The target is a Knr4/Smi1-like domain-containing protein from Actinomycetes. Its binding site spans a helix, strands and the neighboring loops.

Target sequence: MLAVSWRDVVLAVLPSATLAGGASAQAVAAAGERLGAALPEDLAELLRDTGGVRGRDGVAVVWPVERIVRDNLELRADAPSGALLFFGGGDTELVGCVPTDPSCGIVAWQRRTGERRTVATDLADYVTRALAGQNRG

Starting binder, an antibody Fv: VH: QVQLVQSGAEVKKPGASVKVSCKGSGYTFTYFIMHWVRQAPGQRLEWIGEIDPANGDTKYNQKFKGRVTLTVDISASTAYMELSSLRSEDTAVYYCARNFFQPALGIWGQGTLVTVSS VL: DVVMTQSPLSLPVTPGEPASISCRSSQSLVNDNGNNQLNWYLQKPGQSPQLLIYGASNRASGVPDRFSGSGSGTDFTLKISRVEAEDVGVYYCMQNLHDPYTFGQGTKVEIK

Here is the predicted structure of the unmutated complex.
Amino acid sequence: MLAVSWRDVVLAVLPSATLAGGASAQAVAAAGERLGAALPEDLAELLRDTGGVRGRDGVAVVWPVERIVRDNLELRADAPSGALLFFGGGDTELVGCVPTDPSCGIVAWQRRTGERRTVATDLADYVTRALAGQNRG
Amino acid sequence: QVQLVQSGAEVKKPGASVKVSCKGSGYTFTYFIMHWVRQAPGQRLEWIGEIDPANGDTKYNQKFKGRVTLTVDISASTAYMELSSLRSEDTAVYYCARNFFQPALGIWGQGTLVTVSS
Amino acid sequence: DVVMTQSPLSLPVTPGEPASISCRSSQSLVNDNGNNQLNWYLQKPGQSPQLLIYGASNRASGVPDRFSGSGSGTDFTLKISRVEAEDVGVYYCMQNLHDPYTFGQGTKVEIK
């Protein structure tokens, strides 16, 4: 019985999605060490399978592992974000999860106000929604 | 090290305009909202407005209605505040300040004294 | 505009003693997530303001644990458990929920 890979999931939703080369297991583990906690397993699997996910016209859905590390460290520098781990987003919102409480789902965090809202139940739901929503609008 | 470095002090006559620059370094310029705040001598801090460098969106304190314009130059990692139709009560130190992911102003420039006198 | 009122406006202290500063807003500072949009800053003599407390009660990175914030809605307090000489300056509260964002008038803390 073959498991469906993250590459298969992404390309089924948006065949034009851009995938980075998969991150090594060592790179993913090193990211956890630099961030002070292992990455959630679903995100770690996504990064090993895809190295990051970009939608139509290069719009970021999931950042590459090195960007995840750098951006989270930068965002924590002035005030600890606490339980949040960011892995996507852009102009108006950052997207992430609460690794210590998976029941929070996937969260969008408004850059201007710091307010947050749940946007998906889990990483697969988020990736599917984000890619499907990248129609010409 | 994250820094905001502002342009030097300015002396202006009433009715003129001033443009203060704020160069960010040590961080990704488009990730954070840039705010402008002023402090007249002996008075409280006063919020002027904000700009999102990622898209150029602005929000202004209506007290400055039509007199303030905030802009950015992403390639130079620099924000600008232009204040027109200056009056003597506009004499103040003008600060740029960046938010951090939370809604508060975590990093501040050194301030730019603008003096308006006849 | 939301009016932010600080008390006291001047606070002479002896090093090692506690200090407490009150901030009252004319409107509730609770956002739709239930979080208070109230921040505390210190402006040391000759310096730019620096963030101490955000969200009423969270210390910014590098701020000593002798600083604490509390309160909700319209009434907020900054406490310094044991004042040190480096704590002198003007303390401001700020609200960032209602447009325009507004500051209190400041509380000058000085060594007596």

Structures and outcomes alike are computed, so every verdict on binding is a prediction rather than a measurement. Numbering runs sequentially along each chain. Binder residues are marked heavy or light, and the rest are the target's. Each round alters the best design so far, called the reference.

Do heavy E50R and light N33H make the binder less effective? Heavy E50 forms a salt bridge with R112, and light N33 hydrogen-bonds to the R116 backbone. Yes, predicted binding is far weaker, with no reliable pose. Repulsion from R112 is plausible, though either replacement could be responsible.

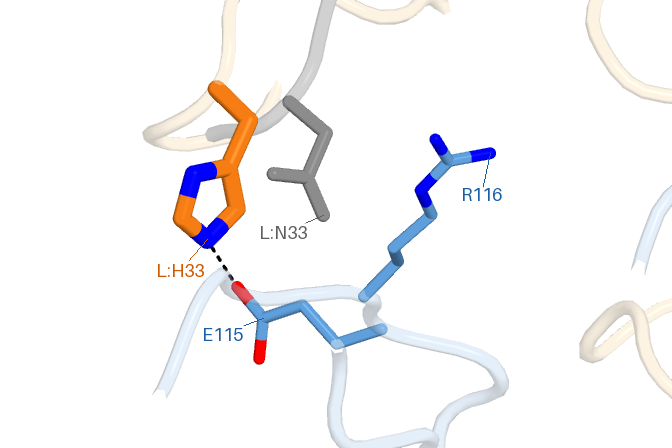
Light N33H near E115 and R116, with the old side chain gray, the new one orange and target residues blue. These views use one predicted model apiece and draw its polar contacts as dashes; only those that persist from model to model count as bonds in the text.

Are heavy I33K and light Y54E bad news for binding? The old residues rest against R112 and A79, respectively. Yes, predicted binding suffers badly, and the binder cannot be placed with confidence. Both packing contacts acquire a charge, and the lysine may repel R112.

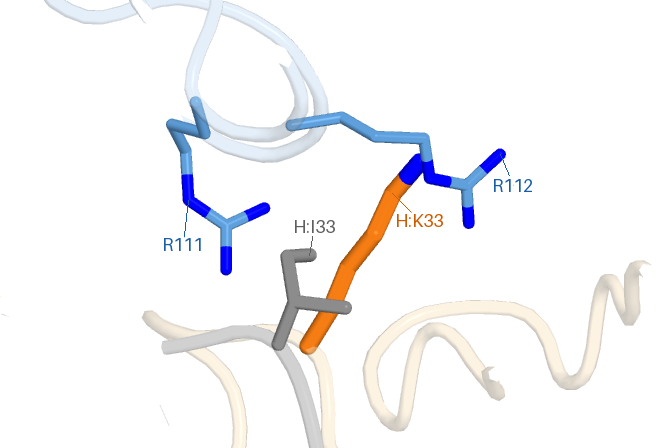
Heavy I33K, overlaid on the earlier pose, near R111 and R112.

Does a version with heavy F101Y and light S61G beat the reference? Heavy F101 lies against F86 and W109, while light S61 touches and hydrogen-bonds to D78. No, they are predicted to be on par. The tyrosine adds hydrogen bonds to the A83 and L84 backbone, while the glycine keeps only a backbone bond to D78. Gain and loss may cancel.

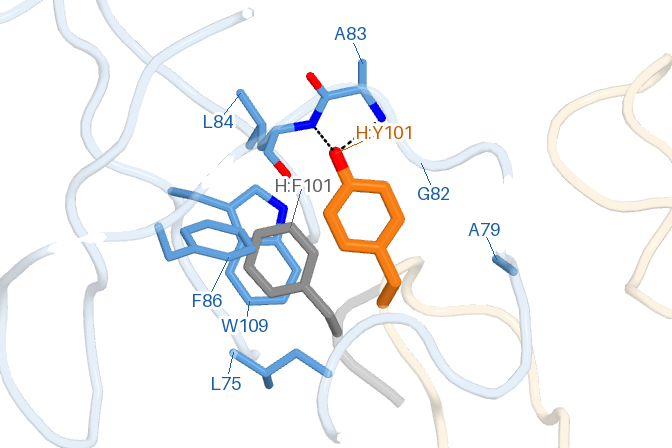
Heavy F101Y among A83, L84, F86 and W109.

How well does the binder do after heavy F100M, which replaces a ring pressed against D78 and A79? It is predicted to bind better and becomes the reference. The methionine only grazes those residues, but heavy F101 gains a backbone hydrogen bond to D78, heavy F32 shifts from E74 to D78, and heavy K59 meets R112. A flexible side chain may let its neighbors settle.

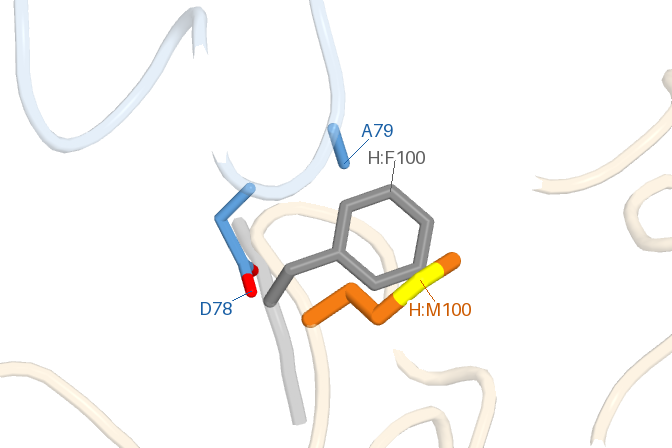
Heavy F100M beside D78 and A79.

Do heavy A54S and heavy M100T weaken the binder? The alanine sits against D91, and the methionine brushes D78 and A79. Yes, predicted binding falls. The serine hydrogen-bonds to R111 and the threonine contacts D78, but the previous round's neighboring gains vanish. Perhaps branched threonine constrains the loop, although its effect is not isolated.

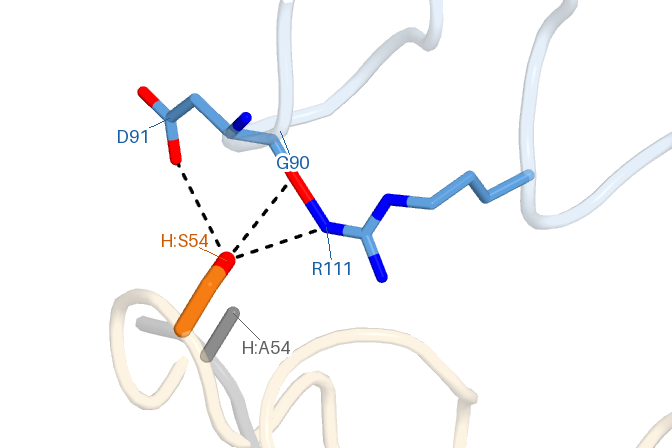
Heavy A54S near G90, D91 and R111.

Is heavy T28K bad news, given that the threonine hydrogen-bonds to E74? No, the prediction is neutral. The lysine loses those bonds and approaches the positive R70, but still leans on E74. New packing by heavy Y31 and heavy F32 may compensate.

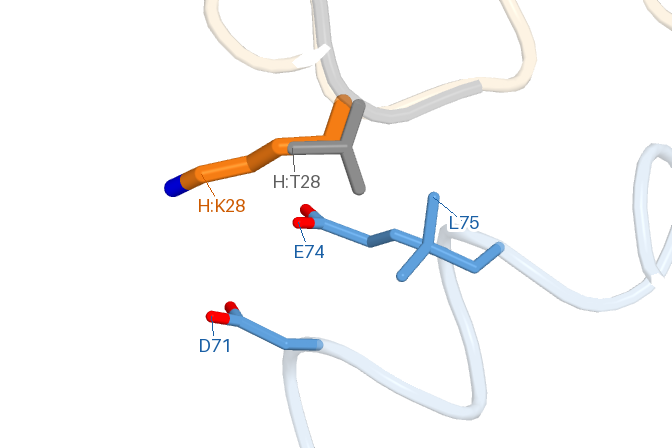
Heavy T28K near D71, E74 and L75, with the old binder overlaid on the new pose.

Do heavy F101W and light N31D make a better binder? Heavy F101 nestles among L75, S81, F86 and W109, while light N31 skims E115. No, the predicted binder is poorer. The tryptophan reaches L84 but loses F86 and the backbone bond to D78, and the aspartate makes no lasting contact. The larger ring may fit less well, or E115 may repel the new acid.

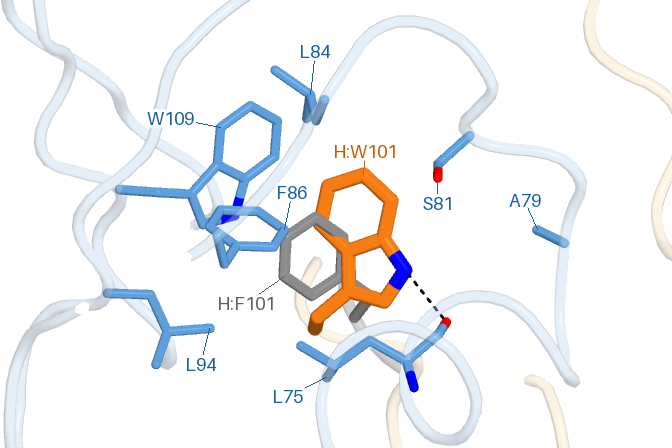
Heavy F101W among L75, L84, F86 and W109.

How does binding fare after heavy A54Y and heavy R98N? The alanine contacts D91, and the arginine forms a salt bridge with D78. It is predicted to be far worse, with no dependable pose. Losing the charge pair, crowding D91 with a bulky ring, or both could explain it.

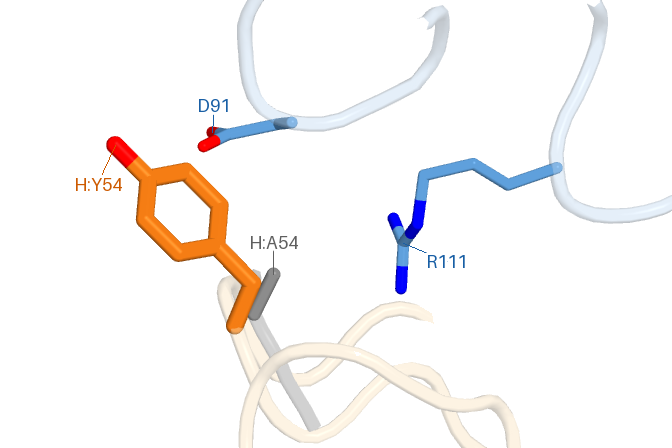
Heavy A54Y, overlaid on the earlier pose, near D91 and R111.

Do heavy F32K and heavy R98K leave the binder less effective? The phenylalanine lies against L75 and D78, the arginine's salt-bridge partner. Yes, far less effective in the prediction, and no convincing complex emerges. Lysine probably suits nonpolar L75 poorly, and may not reproduce arginine's geometry despite sharing its charge.

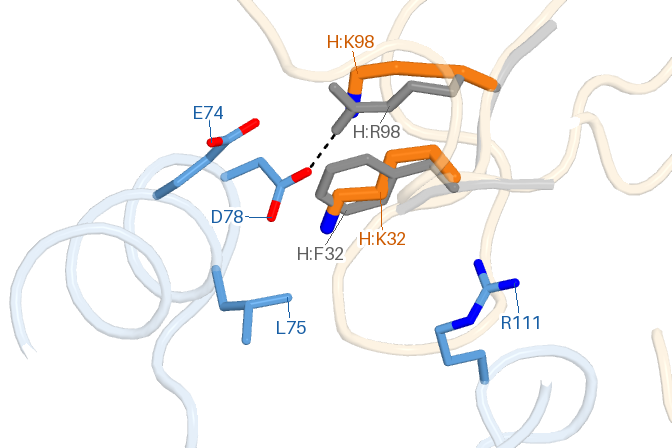
Heavy F32K and heavy R98K near E74, L75 and D78.

Do heavy P103E and heavy I107Q spell trouble? The proline rests on T113, and the isoleucine just reaches D78. Yes, predicted binding drops sharply, leaving the pose uncertain. Removing proline may loosen the heavy CDR-H3 loop, though the glutamine could also contribute.

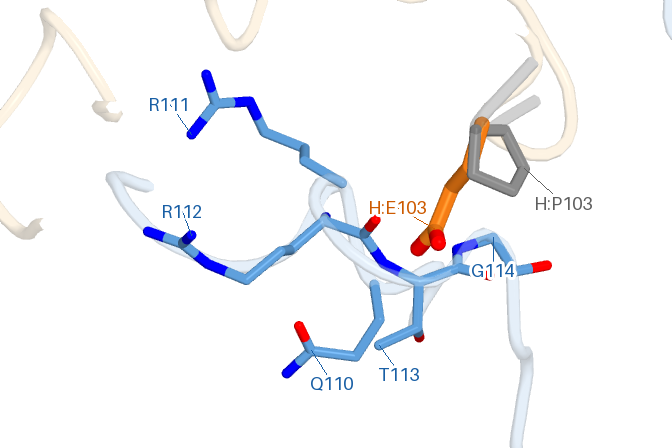
Heavy P103E, overlaid on the earlier pose, near R112, T113 and G114.

Is the version with heavy Y31R and heavy N55K better than the reference? The tyrosine side chain hydrogen-bonds to R67 and D71, and the asparagine grazes D91 and T92. No, predicted binding is about equal. The arginine forms salt bridges with D71 and E74, and the lysine hydrogen-bonds to T92. Repulsion between the new arginine and nearby R67 and R70 may offset these gains.

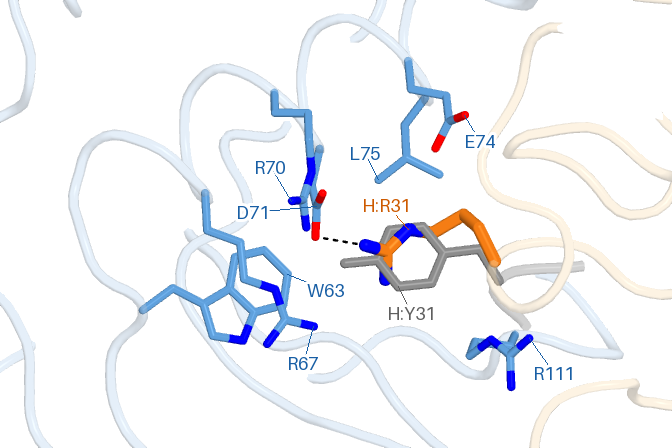
Heavy Y31R among R67, R70, D71 and E74.

What happens to binding after heavy D52T and light N33D? Heavy D52 pairs with the charge of R111, and light N33 bonds to the R116 backbone. It is expected to weaken. Light D33 keeps its bond, but the threonine merely brushes D91, and heavy T30 also lets go of R111. The lost hold on R111 seems the likelier cause.

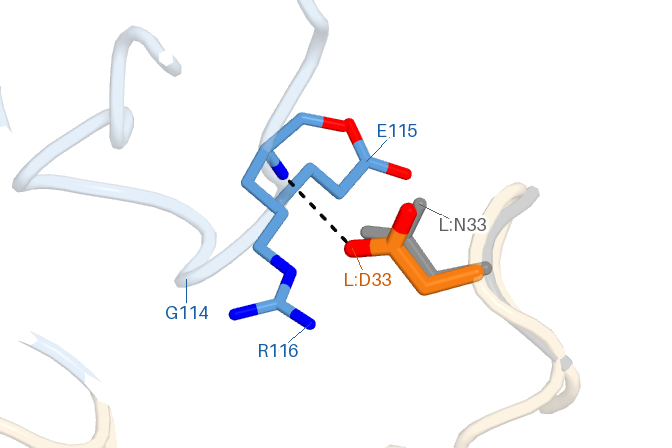
Light N33D beside G114, E115 and R116.

Do heavy Y31L and light D32S reduce binding? Heavy Y31 hydrogen-bonds to R67 and D71, while light D32 sits near the similarly negative E115. No, predicted binding is far stronger, and both replacements enter the reference. The leucine fits against D71, E74 and L75, the serine hydrogen-bonds to E115, and heavy N55 gains a bond to D91. Snugger packing and relief from repulsion may both contribute.

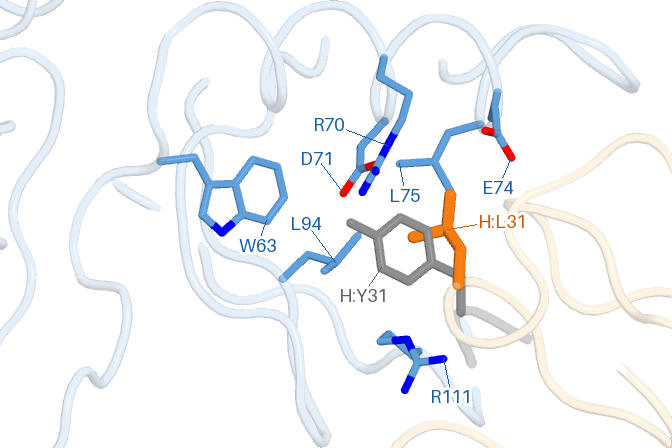
Heavy Y31L among D71, E74, L75 and R111.

Are light N33Q and light Y54F bad for binding? The asparagine bonds to the R116 backbone, and the tyrosine touches A79. No, the prediction hardly moves, and the reference stays. Both contacts survive, and the glutamine also meets E115, suggesting that these similar side chains do much the same jobs.

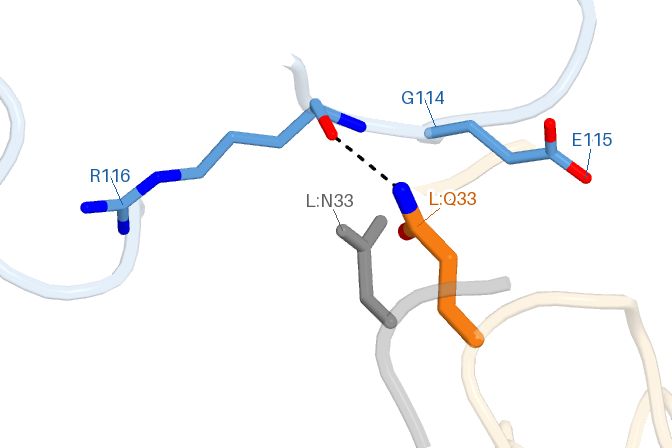
Light N33Q beside G114, E115 and R116.

Do heavy N99Q and heavy F101Y improve on the reference? The asparagine hydrogen-bonds to the R111 backbone, and the phenylalanine contacts L75, S81, F86 and W109. Yes, predicted binding improves, and both are kept. The glutamine bonds to the backbone of both R111 and R112, while the tyrosine retains the aromatic packing and hydrogen-bonds to S81 and W109. These bonds may explain the gain, but the same tyrosine appeared in a neutral pair earlier, and neither replacement earns sole credit.

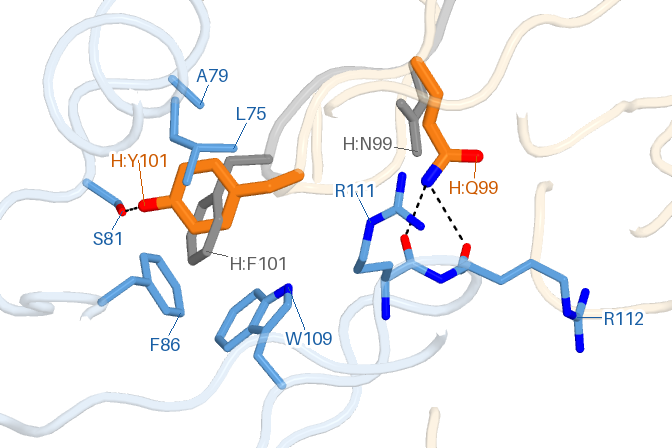
Heavy N99Q and heavy F101Y near S81, F86, W109, R111 and R112.

The best design overall carries heavy Y31L, heavy N99Q, heavy F100M, heavy F101Y and light D32S. It is predicted to bind far better than the start, with a confidently modeled interface.

Its sequence: VH: QVQLVQSGAEVKKPGASVKVSCKGSGYTFTLFIMHWVRQAPGQRLEWIGEIDPANGDTKYNQKFKGRVTLTVDISASTAYMELSSLRSEDTAVYYCARQMYQPALGIWGQGTLVTVSS VL: DVVMTQSPLSLPVTPGEPASISCRSSQSLVNSNGNNQLNWYLQKPGQSPQLLIYGASNRASGVPDRFSGSGSGTDFTLKISRVEAEDVGVYYCMQNLHDPYTFGQGTKVEIK

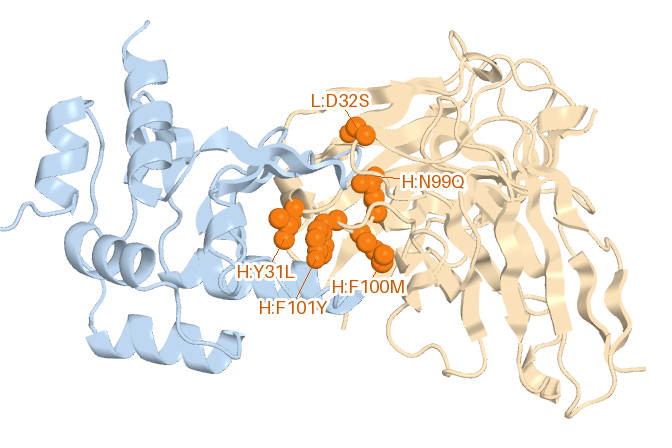
The final complex, with the target pale blue, the binder pale orange and side chains that differ from the start as orange spheres.

So what does this target want? The predictions favor complementary charges: aspartate at heavy 52 for R111, glutamate at heavy 50 near R112, and arginine at heavy 98 for D78. Along the helix, they favor nonpolar packing from leucine at heavy 31, phenylalanine at heavy 32 and flexible methionine at heavy 100, the only improvement isolated. Heavy 101 suits a tyrosine or phenylalanine ring against F86 and W109. Neutral hydrogen-bonding side chains suit heavy 99 and light 32, and proline remains at heavy 103 against T113.

The predictions argue against acids near E115, positive charges facing R112, lysine at heavy 32, oversized rings at heavy 54 or heavy 101, and giving up the salt bridges to R111 and D78. These warnings come from paired replacements, so each is an inference.